# A nanobody against a Lactobacillus PRD protein

The target was a PRD domain-containing protein from Lactobacillus, possibly just one domain of it. Its site was mostly helical, with hydrophobic side chains bordered by basic residues, histidines and a polar loop.

Target sequence: MQITNLISGIISIIQFQYKLTLDTNSFNYSRFITHLRILLVRLLRNHPNPNQKLDPSLLSFMKIKYNKAYDTAERIATYLHSKMGWTLDSDDKFYLVLHIFRVTSRQEK

Starting nanobody: QVQLQESGGGLVQPGGSLRLSCAASGSVSDILFMGWYRQPPGKQREWVATIFLDGATVYADSVKGRFAISRDNAKNTVYLQMNDLKPEDTAVYYCNANLSGSSSWGQGTQVTVSS

Co-folded model of the target and the binder:
Amino acid sequence: MQITNLISGIISIIQFQYKLTLDTNSFNYSRFITHLRILLVRLLRNHPNPNQKLDPSLLSFMKIKYNKAYDTAERIATYLHSKMGWTLDSDDKFYLVLHIFRVTSRQEK
Amino acid sequence: QVQLQESGGGLVQPGGSLRLSCAASGSVSDILFMGWYRQPPGKQREWVATIFLDGATVYADSVKGRFAISRDNAKNTVYLQMNDLKPEDTAVYYCNANLSGSSSWGQGTQVTVSS
Repeated sequence: MQITNLISGIISIIQFQYKLTLDTNSFNYSRFITHLRILLVRLLRNHPNPNQKLDPSLLSFMKIKYNKAYDTAERIATYLHSKMGWTLDSDDKFYLVLHIFRVTSRQEK
Repeated sequence: QVQLQESGGGLVQPGGSLRLSCAASGSVSDILFMGWYRQPPGKQREWVATIFLDGATVYADSVKGRFAISRDNAKNTVYLQMNDLKPEDTAVYYCNANLSGSSSWGQGTQVTVSS
């Protein structure tokens, strides 16, 4: 329930930012929901981030190259902090940026 | 899960070239980005280069202009072309594939740059 509500909020933020409706039947959407669920469950259980720590140059590159997805990820981070008191680390944001980019790229044509 | 197999390492003289390959298999559609790391003798593993889903590339300063990362999507293979090799490039080179919530590493391939 709580995770499902958070996912709905995240999807709403993305759809608002991109002025589109995500295709809930697509492979990329299914992948995105799976990754969101993994992230949110980890944050809820306060488990450490299992991903490799990323070089600061990668993080800087992402902010510039995928700027719209980065801005959207920042809004999602604010939403999660407001709802749960969670703080996404830079590596969590980095992966979120790539997922947002992937799920939205094929729908912007 | 994703499995990675590196190849192409070896012994080369300074100024020489090598091309490393990393073949990915398994759940390759889950990969967000791939890259190369290296571990010089007695040192920590360090980042070398990354290639993203859209083909964008980024390099560590120590290899810019000498190394080129590329990908063949049909073969699910990433390459690292290493030119103008120097003794300080001597290391075990590891391929890395990153998925949300996990990453996969190859077993590594030795590159030795020696007179």

All structures and outcomes described here came from computational prediction, and none was measured in an experiment. Numbering runs sequentially along each chain rather than following an antibody scheme.

At the start, the nanobody's CDR1 and CDR2 loops covered the target's Phe61, Phe94, Tyr95 and Leu98, while CDR3 reached its His35, His99 and Asn51. Each variant was made from, and compared with, the best design so far, called the template. Changes were always in the nanobody.

## The hydrophobic patch and its charged rim

The first variant was Leu32→Val/Thr50→Ser/Asn98→Val. Leu32 had rested against the target's Tyr95, Leu98 and His99, Thr50 against its Leu58, and Asn98 had hydrogen-bonded to its Tyr95. Relative to the template, the combination was likely very detrimental to binding and was dropped. No reliable bound arrangement emerged. Trimming two side chains and removing a hydrogen-bonding amide may have cost too much, but no single change could be blamed.

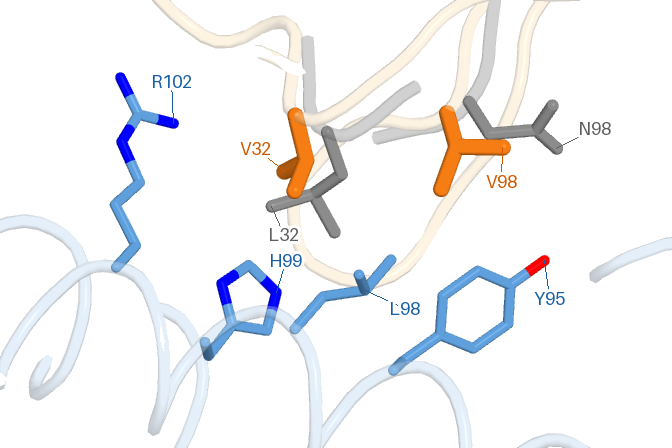
Leu32→Val and Asn98→Val near the target's Tyr95, Leu98 and His99, with old side chains gray, new ones orange and target residues blue. In every panel, a dashed line is a polar contact in that particular model; only those that persist from model to model count as bonds in the text.

Asp30→Ser replaced a CDR1 residue that formed a salt bridge with the target's Arg31. With this change, binding was expected to persist about unchanged, and the template stayed. Serine still hydrogen-bonded to that arginine, suggesting that a negative charge was dispensable here.

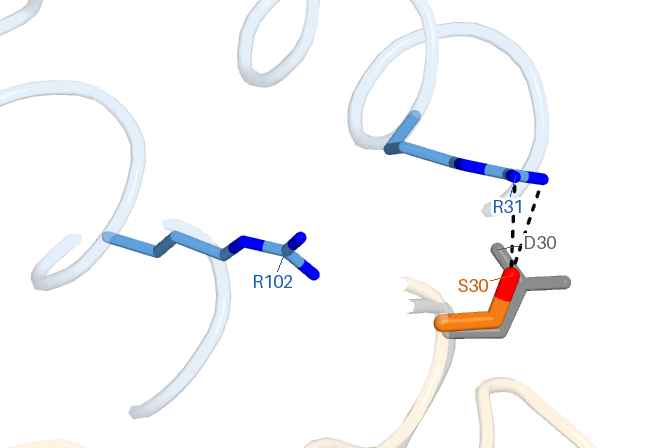
Asp30→Ser beside the target's Arg31 and Arg102.

Asp54→Thr altered a CDR2 residue that made a salt bridge with the target's Lys65, hydrogen-bonded to its Tyr66 and lay against its Tyr66 and Phe101. Judged against the template, it was predicted to diminish binding and was not kept. Threonine preserved the aromatic contacts and the hydrogen bond, so losing the charge near the lysine was the probable cost.

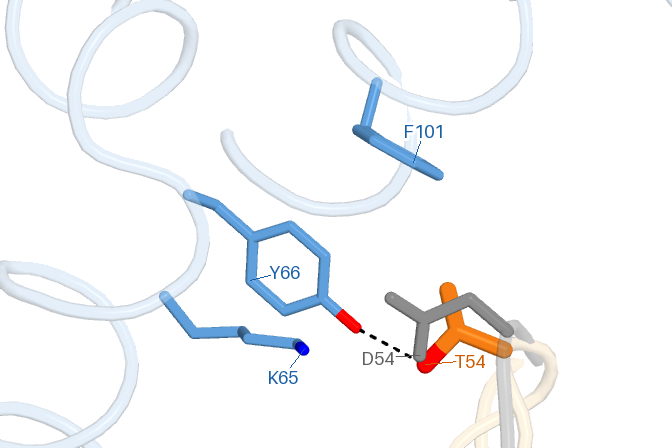
Asp54→Thr with the target's Lys65, Tyr66 and Phe101.

## CDR3 between helix and loop

Gly101→Tyr added a side chain where only a backbone hydrogen bond had reached the target's Asn51. This was likely beneficial for binding, and the variant became the template. The tyrosine lay against the target's His35 and Ile38 and hydrogen-bonded to the His35 backbone, while the nanobody's Ser100 took over the backbone bond to Asn51. The ring apparently covered helix surface that glycine could not reach.

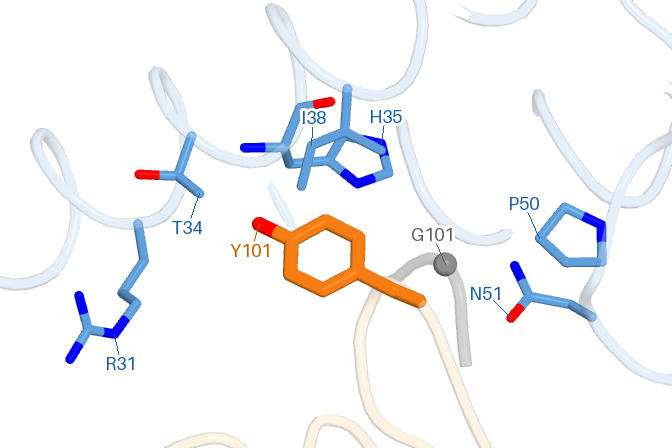
Gly101→Tyr among the target's His35, Ile38 and Asn51.

Ser103→Glu changed a CDR3 residue with no consistent contact with the target. Once it was applied, binding was expected to strengthen greatly, and it was carried forward. Glutamate lay along the target's Asn51 and hydrogen-bonded to the backbone of its Gln52. No salt bridge appeared, so the gain probably came from a longer polar side chain reaching and securing this loop.

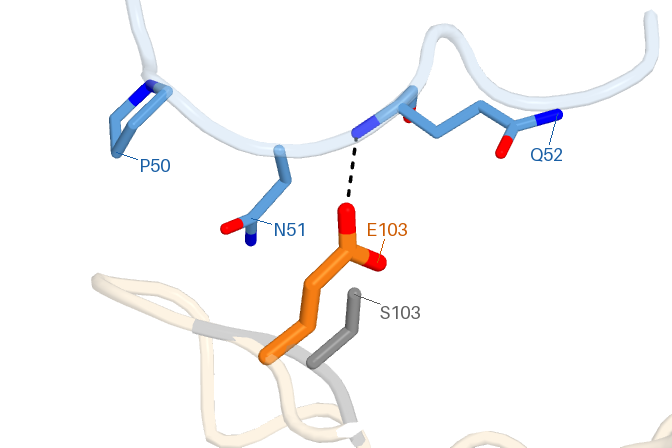
Ser103→Glu beside the target's Pro50, Asn51 and Gln52.

## The CDR2 edge

Asp54→Lys reversed a charge. In the current template, the aspartate hydrogen-bonded to the target's Tyr66 and touched its Tyr66 and Phe101, though the salt bridge was no longer evident. The change was predicted to confer much poorer binding and was discarded. Lysine kept only the Phe101 contact. Losing Tyr66 and bringing a positive charge toward the target's Lys65 plausibly made this costlier than threonine had been.

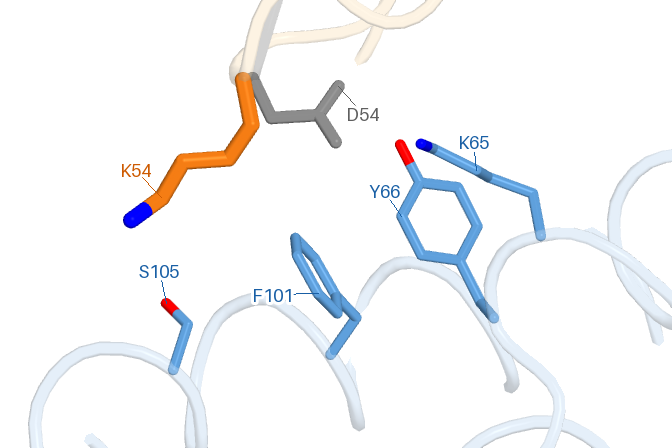
Asp54→Lys near the target's Lys65, Tyr66 and Phe101.

## Along CDR3

Leu99→His replaced a residue that only grazed the target's His99. Relative to the template, it was likely detrimental to binding, so leucine stayed. The new histidine found no lasting partner on the target, and the contacts did not explain the decline.

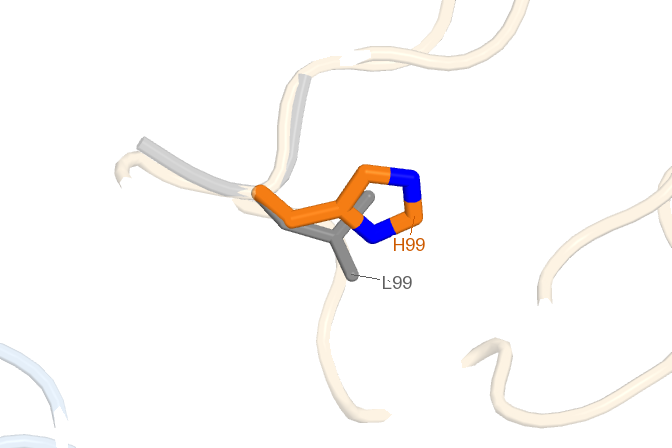
Leu99→His, with no target residue close enough to be drawn.

Ser100→Asn enlarged a residue that hydrogen-bonded to the target's His35 and His99, touched its Tyr95 and made a backbone bond to its Asn51. With asparagine there, binding was expected to weaken sharply, and the change was dropped. The histidine bonds survived, but the links to Asn51 and Tyr95 vanished, as did framework Trp47's contact with the target's Ser57. The larger side chain may have unsettled the loop's fit.

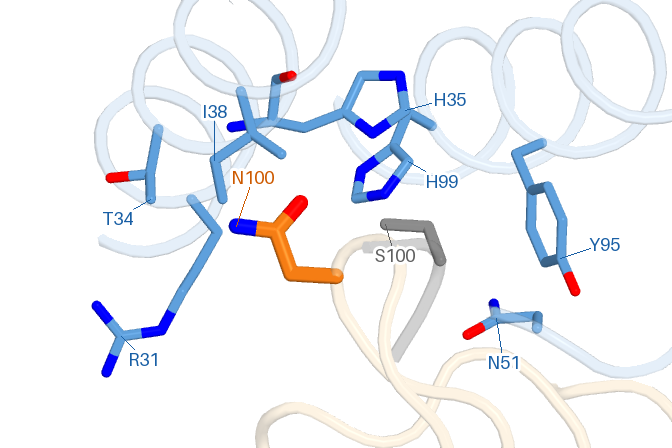
Ser100→Asn among the target's His35, Asn51, Tyr95 and His99.

Leu99→Thr put a smaller, branched residue in place of the leucine that brushed the target's His99. Judged against the template, it was predicted to reduce binding and was set aside. Threonine only skimmed the target's Asn51 and Tyr95, and neighboring Ser100 lost its own links to both. Since histidine had also fared worse, leucine perhaps supported the shape of CDR3.

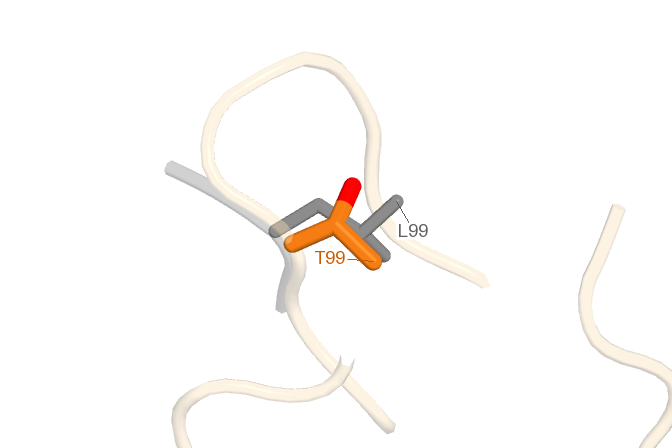
Leu99→Thr, shown without target residues because none lay close enough.

Tyr101→Arg exchanged the ring that now leaned on the target's Ile38 for a positive side chain. It was likely very detrimental to binding, and tyrosine was retained. Arginine still reached Ile38 but came close to the target's Arg42, making charge repulsion a reasonable explanation.

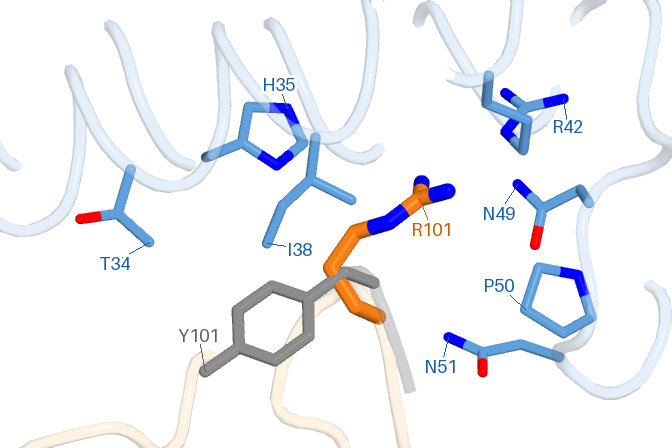
Tyr101→Arg near the target's Ile38 and Arg42.

## Across the three CDRs

The next variant was Phe33→Tyr/Asp54→Val/Ser100→His. Phe33 had nestled against the target's Phe94, Tyr95 and Leu98, Asp54 had hydrogen-bonded to its Tyr66, and Ser100 to its His35, His99 and Asn51. With these changes, binding was expected to weaken greatly, and none was kept. Tyr33 added a hydrogen bond to the target's Tyr95, but Val54 lost the one to Tyr66, and His100 bonded to Asn51 and His99 without reaching His35. Positions 54 and 100 had each been sensitive alone, so either or both could have contributed.

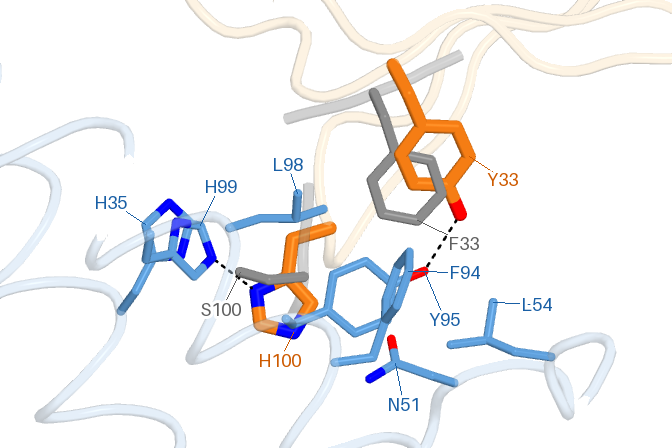
Ser100→His and Phe33→Tyr with the target's His35, Asn51, Phe94, Tyr95 and His99.

Ser29→Arg/Phe52→Ile/Leu53→Phe followed. Ser29 had touched the target's Phe27 and made a backbone bond to its Arg102, Phe52 had met its Phe61, Phe94 and Leu98, and Leu53 its Arg102. Judged against the template, the combination was predicted to improve binding, and all three changes were carried forward.

Arg29 kept only the Phe27 contact, and Ile52 traded the target's Phe94 for its Tyr66. Phe53 spread across the target's Leu98, Phe101 and Arg102. Aromatic rings can stack well against arginine, and the broader coverage may have helped, but no variant isolated any of these changes.

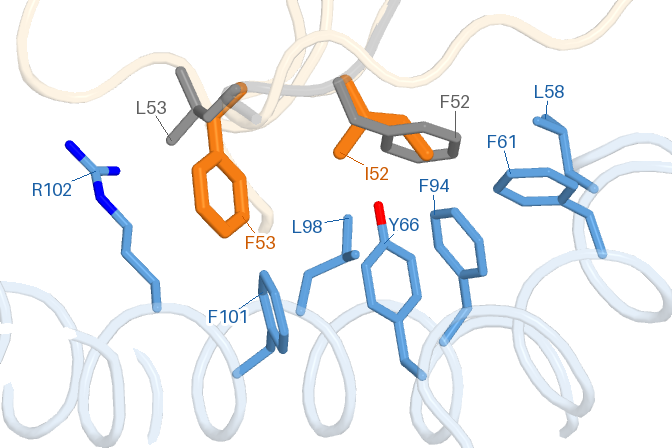
Phe52→Ile and Leu53→Phe against the target's Phe61, Tyr66, Leu98, Phe101 and Arg102.

## CDR3 and the target's histidines

Ser100→Ile removed the hydroxyl from the residue linking the target's His35, His99 and Asn51. This was likely detrimental to binding and was not adopted. Isoleucine touched the target's Arg31, Thr34 and both histidines but made none of serine's hydrogen bonds. Taken with the asparagine result, this suggested that the position needed small size as well as polarity.

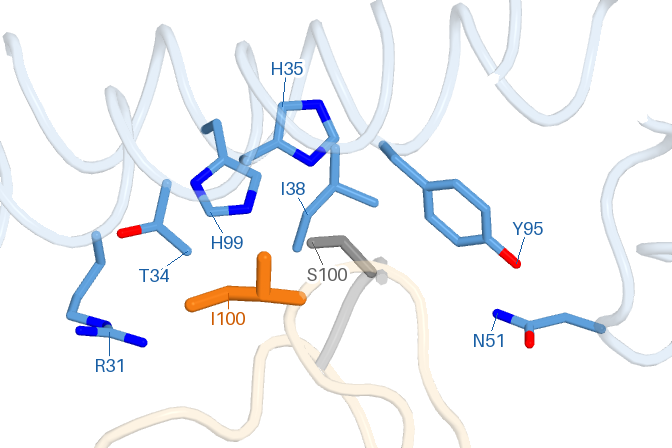
Ser100→Ile among the target's Arg31, Thr34, His35 and His99.

Asn98→Met/Ser100→Thr/Tyr101→Leu altered the residues that respectively bonded to the target's Tyr95, bridged its histidines and covered its Ile38. With these applied, binding was expected to weaken, and the template stayed. Met98 touched the target's Asn51 and Tyr95, Thr100 had the same neighbors as isoleucine had, and Leu101 met the target's Thr34 and Ile38. The hydrogen bonds from positions 98 and 100 disappeared, a plausible cost that could not be assigned to one change.

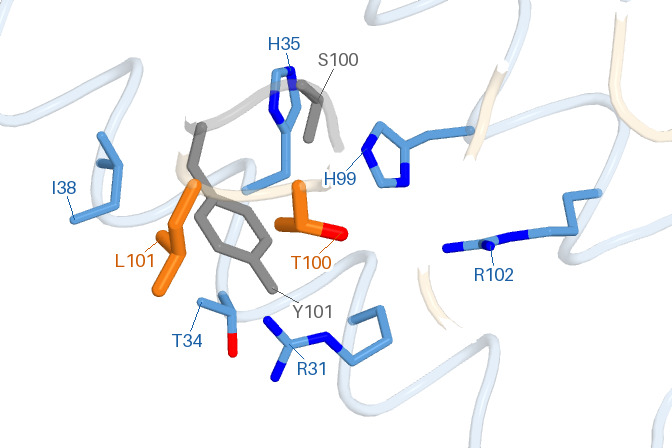
Ser100→Thr and Tyr101→Leu near the target's Thr34, His35, Ile38 and His99, with the old nanobody laid onto the new pose.

## CDR1 and CDR2 around the target's Leu98

Phe33→Met replaced the ring sitting among the target's Leu54, Phe94, Tyr95 and Leu98. It was predicted to confer essentially no change in binding, so phenylalanine remained. Methionine contacted the target's Leu58 and Phe94, suggesting that a flexible hydrophobic chain could substitute for the ring.

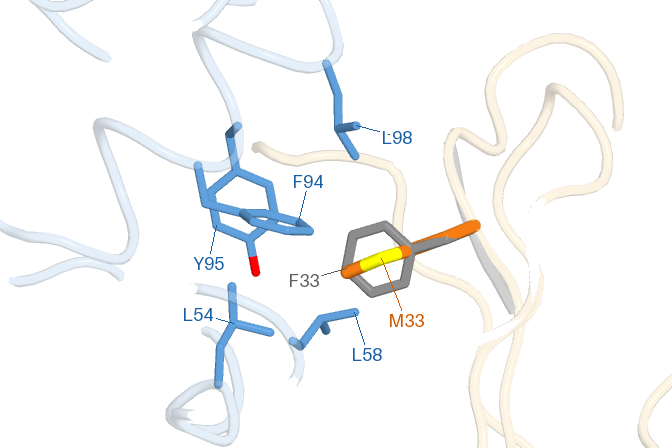
Phe33→Met among the target's Leu54, Leu58, Phe94, Tyr95 and Leu98.

In Phe33→Tyr/Phe53→Arg/Thr57→Ile, the first change affected that same ring. Phe53 had covered the target's Leu98, Phe101 and Arg102, while Thr57 had just brushed its Phe61. Relative to the template, the set was likely very detrimental to binding and was discarded. Tyr33 lost the target's Leu54, and Ile57 remained peripheral. Arg53 gave up Leu98 and Phe101 and lay against the like-charged Arg102. Repulsion was a natural suspect, though Tyr33 had now appeared in two poor combinations and could not be cleared.

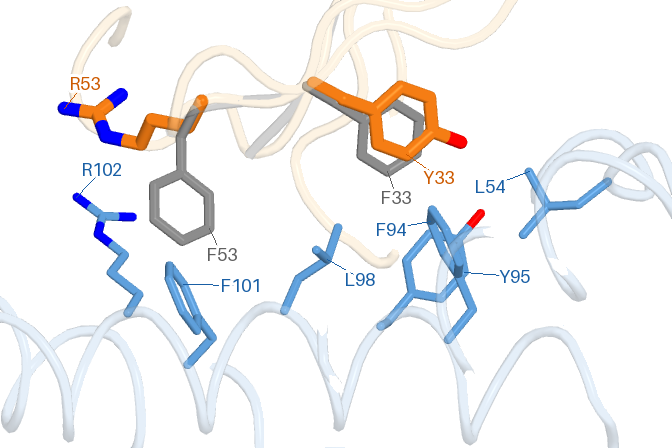
Phe33→Tyr and Phe53→Arg with the target's Phe94, Tyr95, Leu98, Phe101 and Arg102.

Leu32→Asp put a charge where leucine had rested on the target's Leu98 and His99. With this change, binding was expected to weaken, and it was dropped. Aspartate formed salt bridges with the target's Arg31 and Arg102 and a hydrogen bond to its His99, but the nanobody's Ile52 lost contact with Tyr66 and Leu98. The new bonds probably did not repay the disturbed packing and the cost of stripping water from a carboxylate.

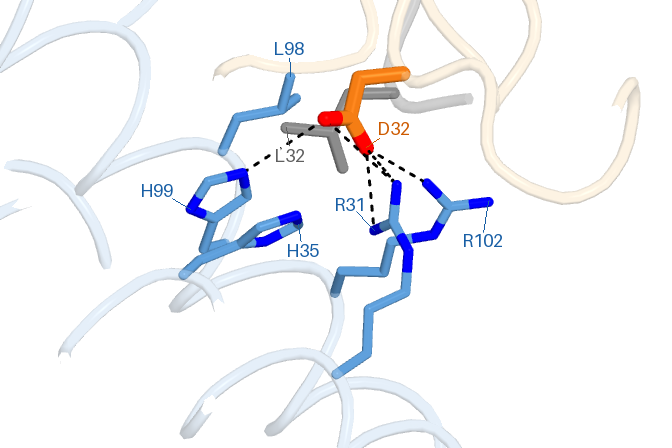
Leu32→Asp among the target's Arg31, Leu98, His99 and Arg102.

Asp30→Phe/Ile31→Leu/Phe53→Tyr changed the salt-bridge partner of the target's Arg31, a residue grazing its Arg102, and the ring over its Leu98, Phe101 and Arg102. Judged against the template, binding was predicted to be about the same, and the changes were not kept. Phe30 lay against the target's Phe27 and Arg31, Leu31 stayed marginal, and Tyr53 added hydrogen bonds to the backbone of Leu98 and Arg102. Each change may have been neutral, or gains and losses may have cancelled.

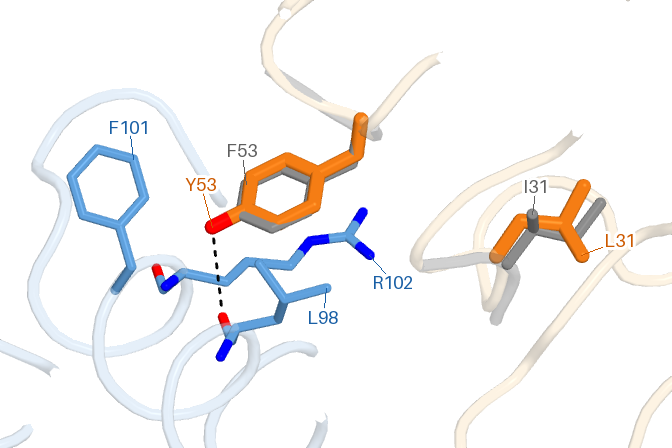
Phe53→Tyr and Ile31→Leu near the target's Leu98, Phe101 and Arg102.

## The whole interface

The best design carried Ser29→Arg/Phe52→Ile/Leu53→Phe/Gly101→Tyr/Ser103→Glu. It was predicted to bind far better than the starting nanobody, with a confidently modelled interface.

Final nanobody: QVQLQESGGGLVQPGGSLRLSCAASGSVRDILFMGWYRQPPGKQREWVATIIFDGATVYADSVKGRFAISRDNAKNTVYLQMNDLKPEDTAVYYCNANLSYSESWGQGTQVTVSS

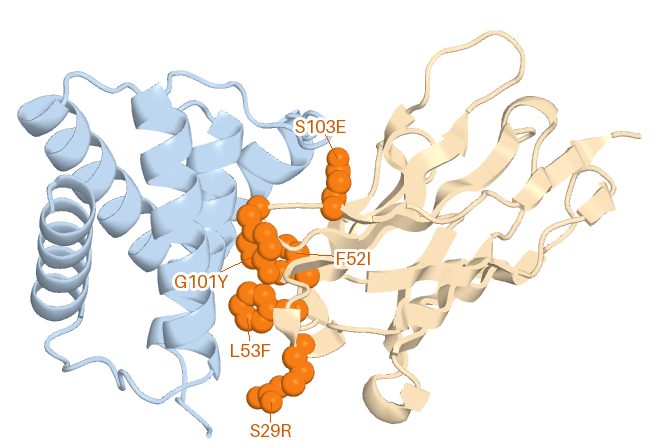
The final complex, with the target pale blue, the nanobody pale orange and side chains that differ from the start as orange spheres.

## What the target wants from a binder

The predictions favored hydrophobic side chains at nanobody positions 32, 33, 52 and 53, covering the patch around the target's Leu98. Methionine could replace phenylalanine at 33, and an aromatic ring at 53 was part of an improved combination. Framework Trp47 extended this surface to the target's Leu58. At the edges, aspartate was preferred at 54, near the target's Lys65 and Tyr66, whereas position 30 did not need its charge.

The clearest predicted gains lay in CDR3, with tyrosine at 101 against the target's Ile38 and, above all, glutamate at 103 reaching its Asn51–Gln52 loop. Beside them, the models favored keeping the small, polar Ser100 between the target's histidines, and Leu99 despite its scant contact. Asn98 bonded to the target's Tyr95 but was never changed alone.

The predictions argued against positive charges at 54 and 101, and less certainly at 53, all near basic target residues. They also disfavored larger side chains at 100 and aspartate at 32, where even new salt bridges did not make up for replacing leucine.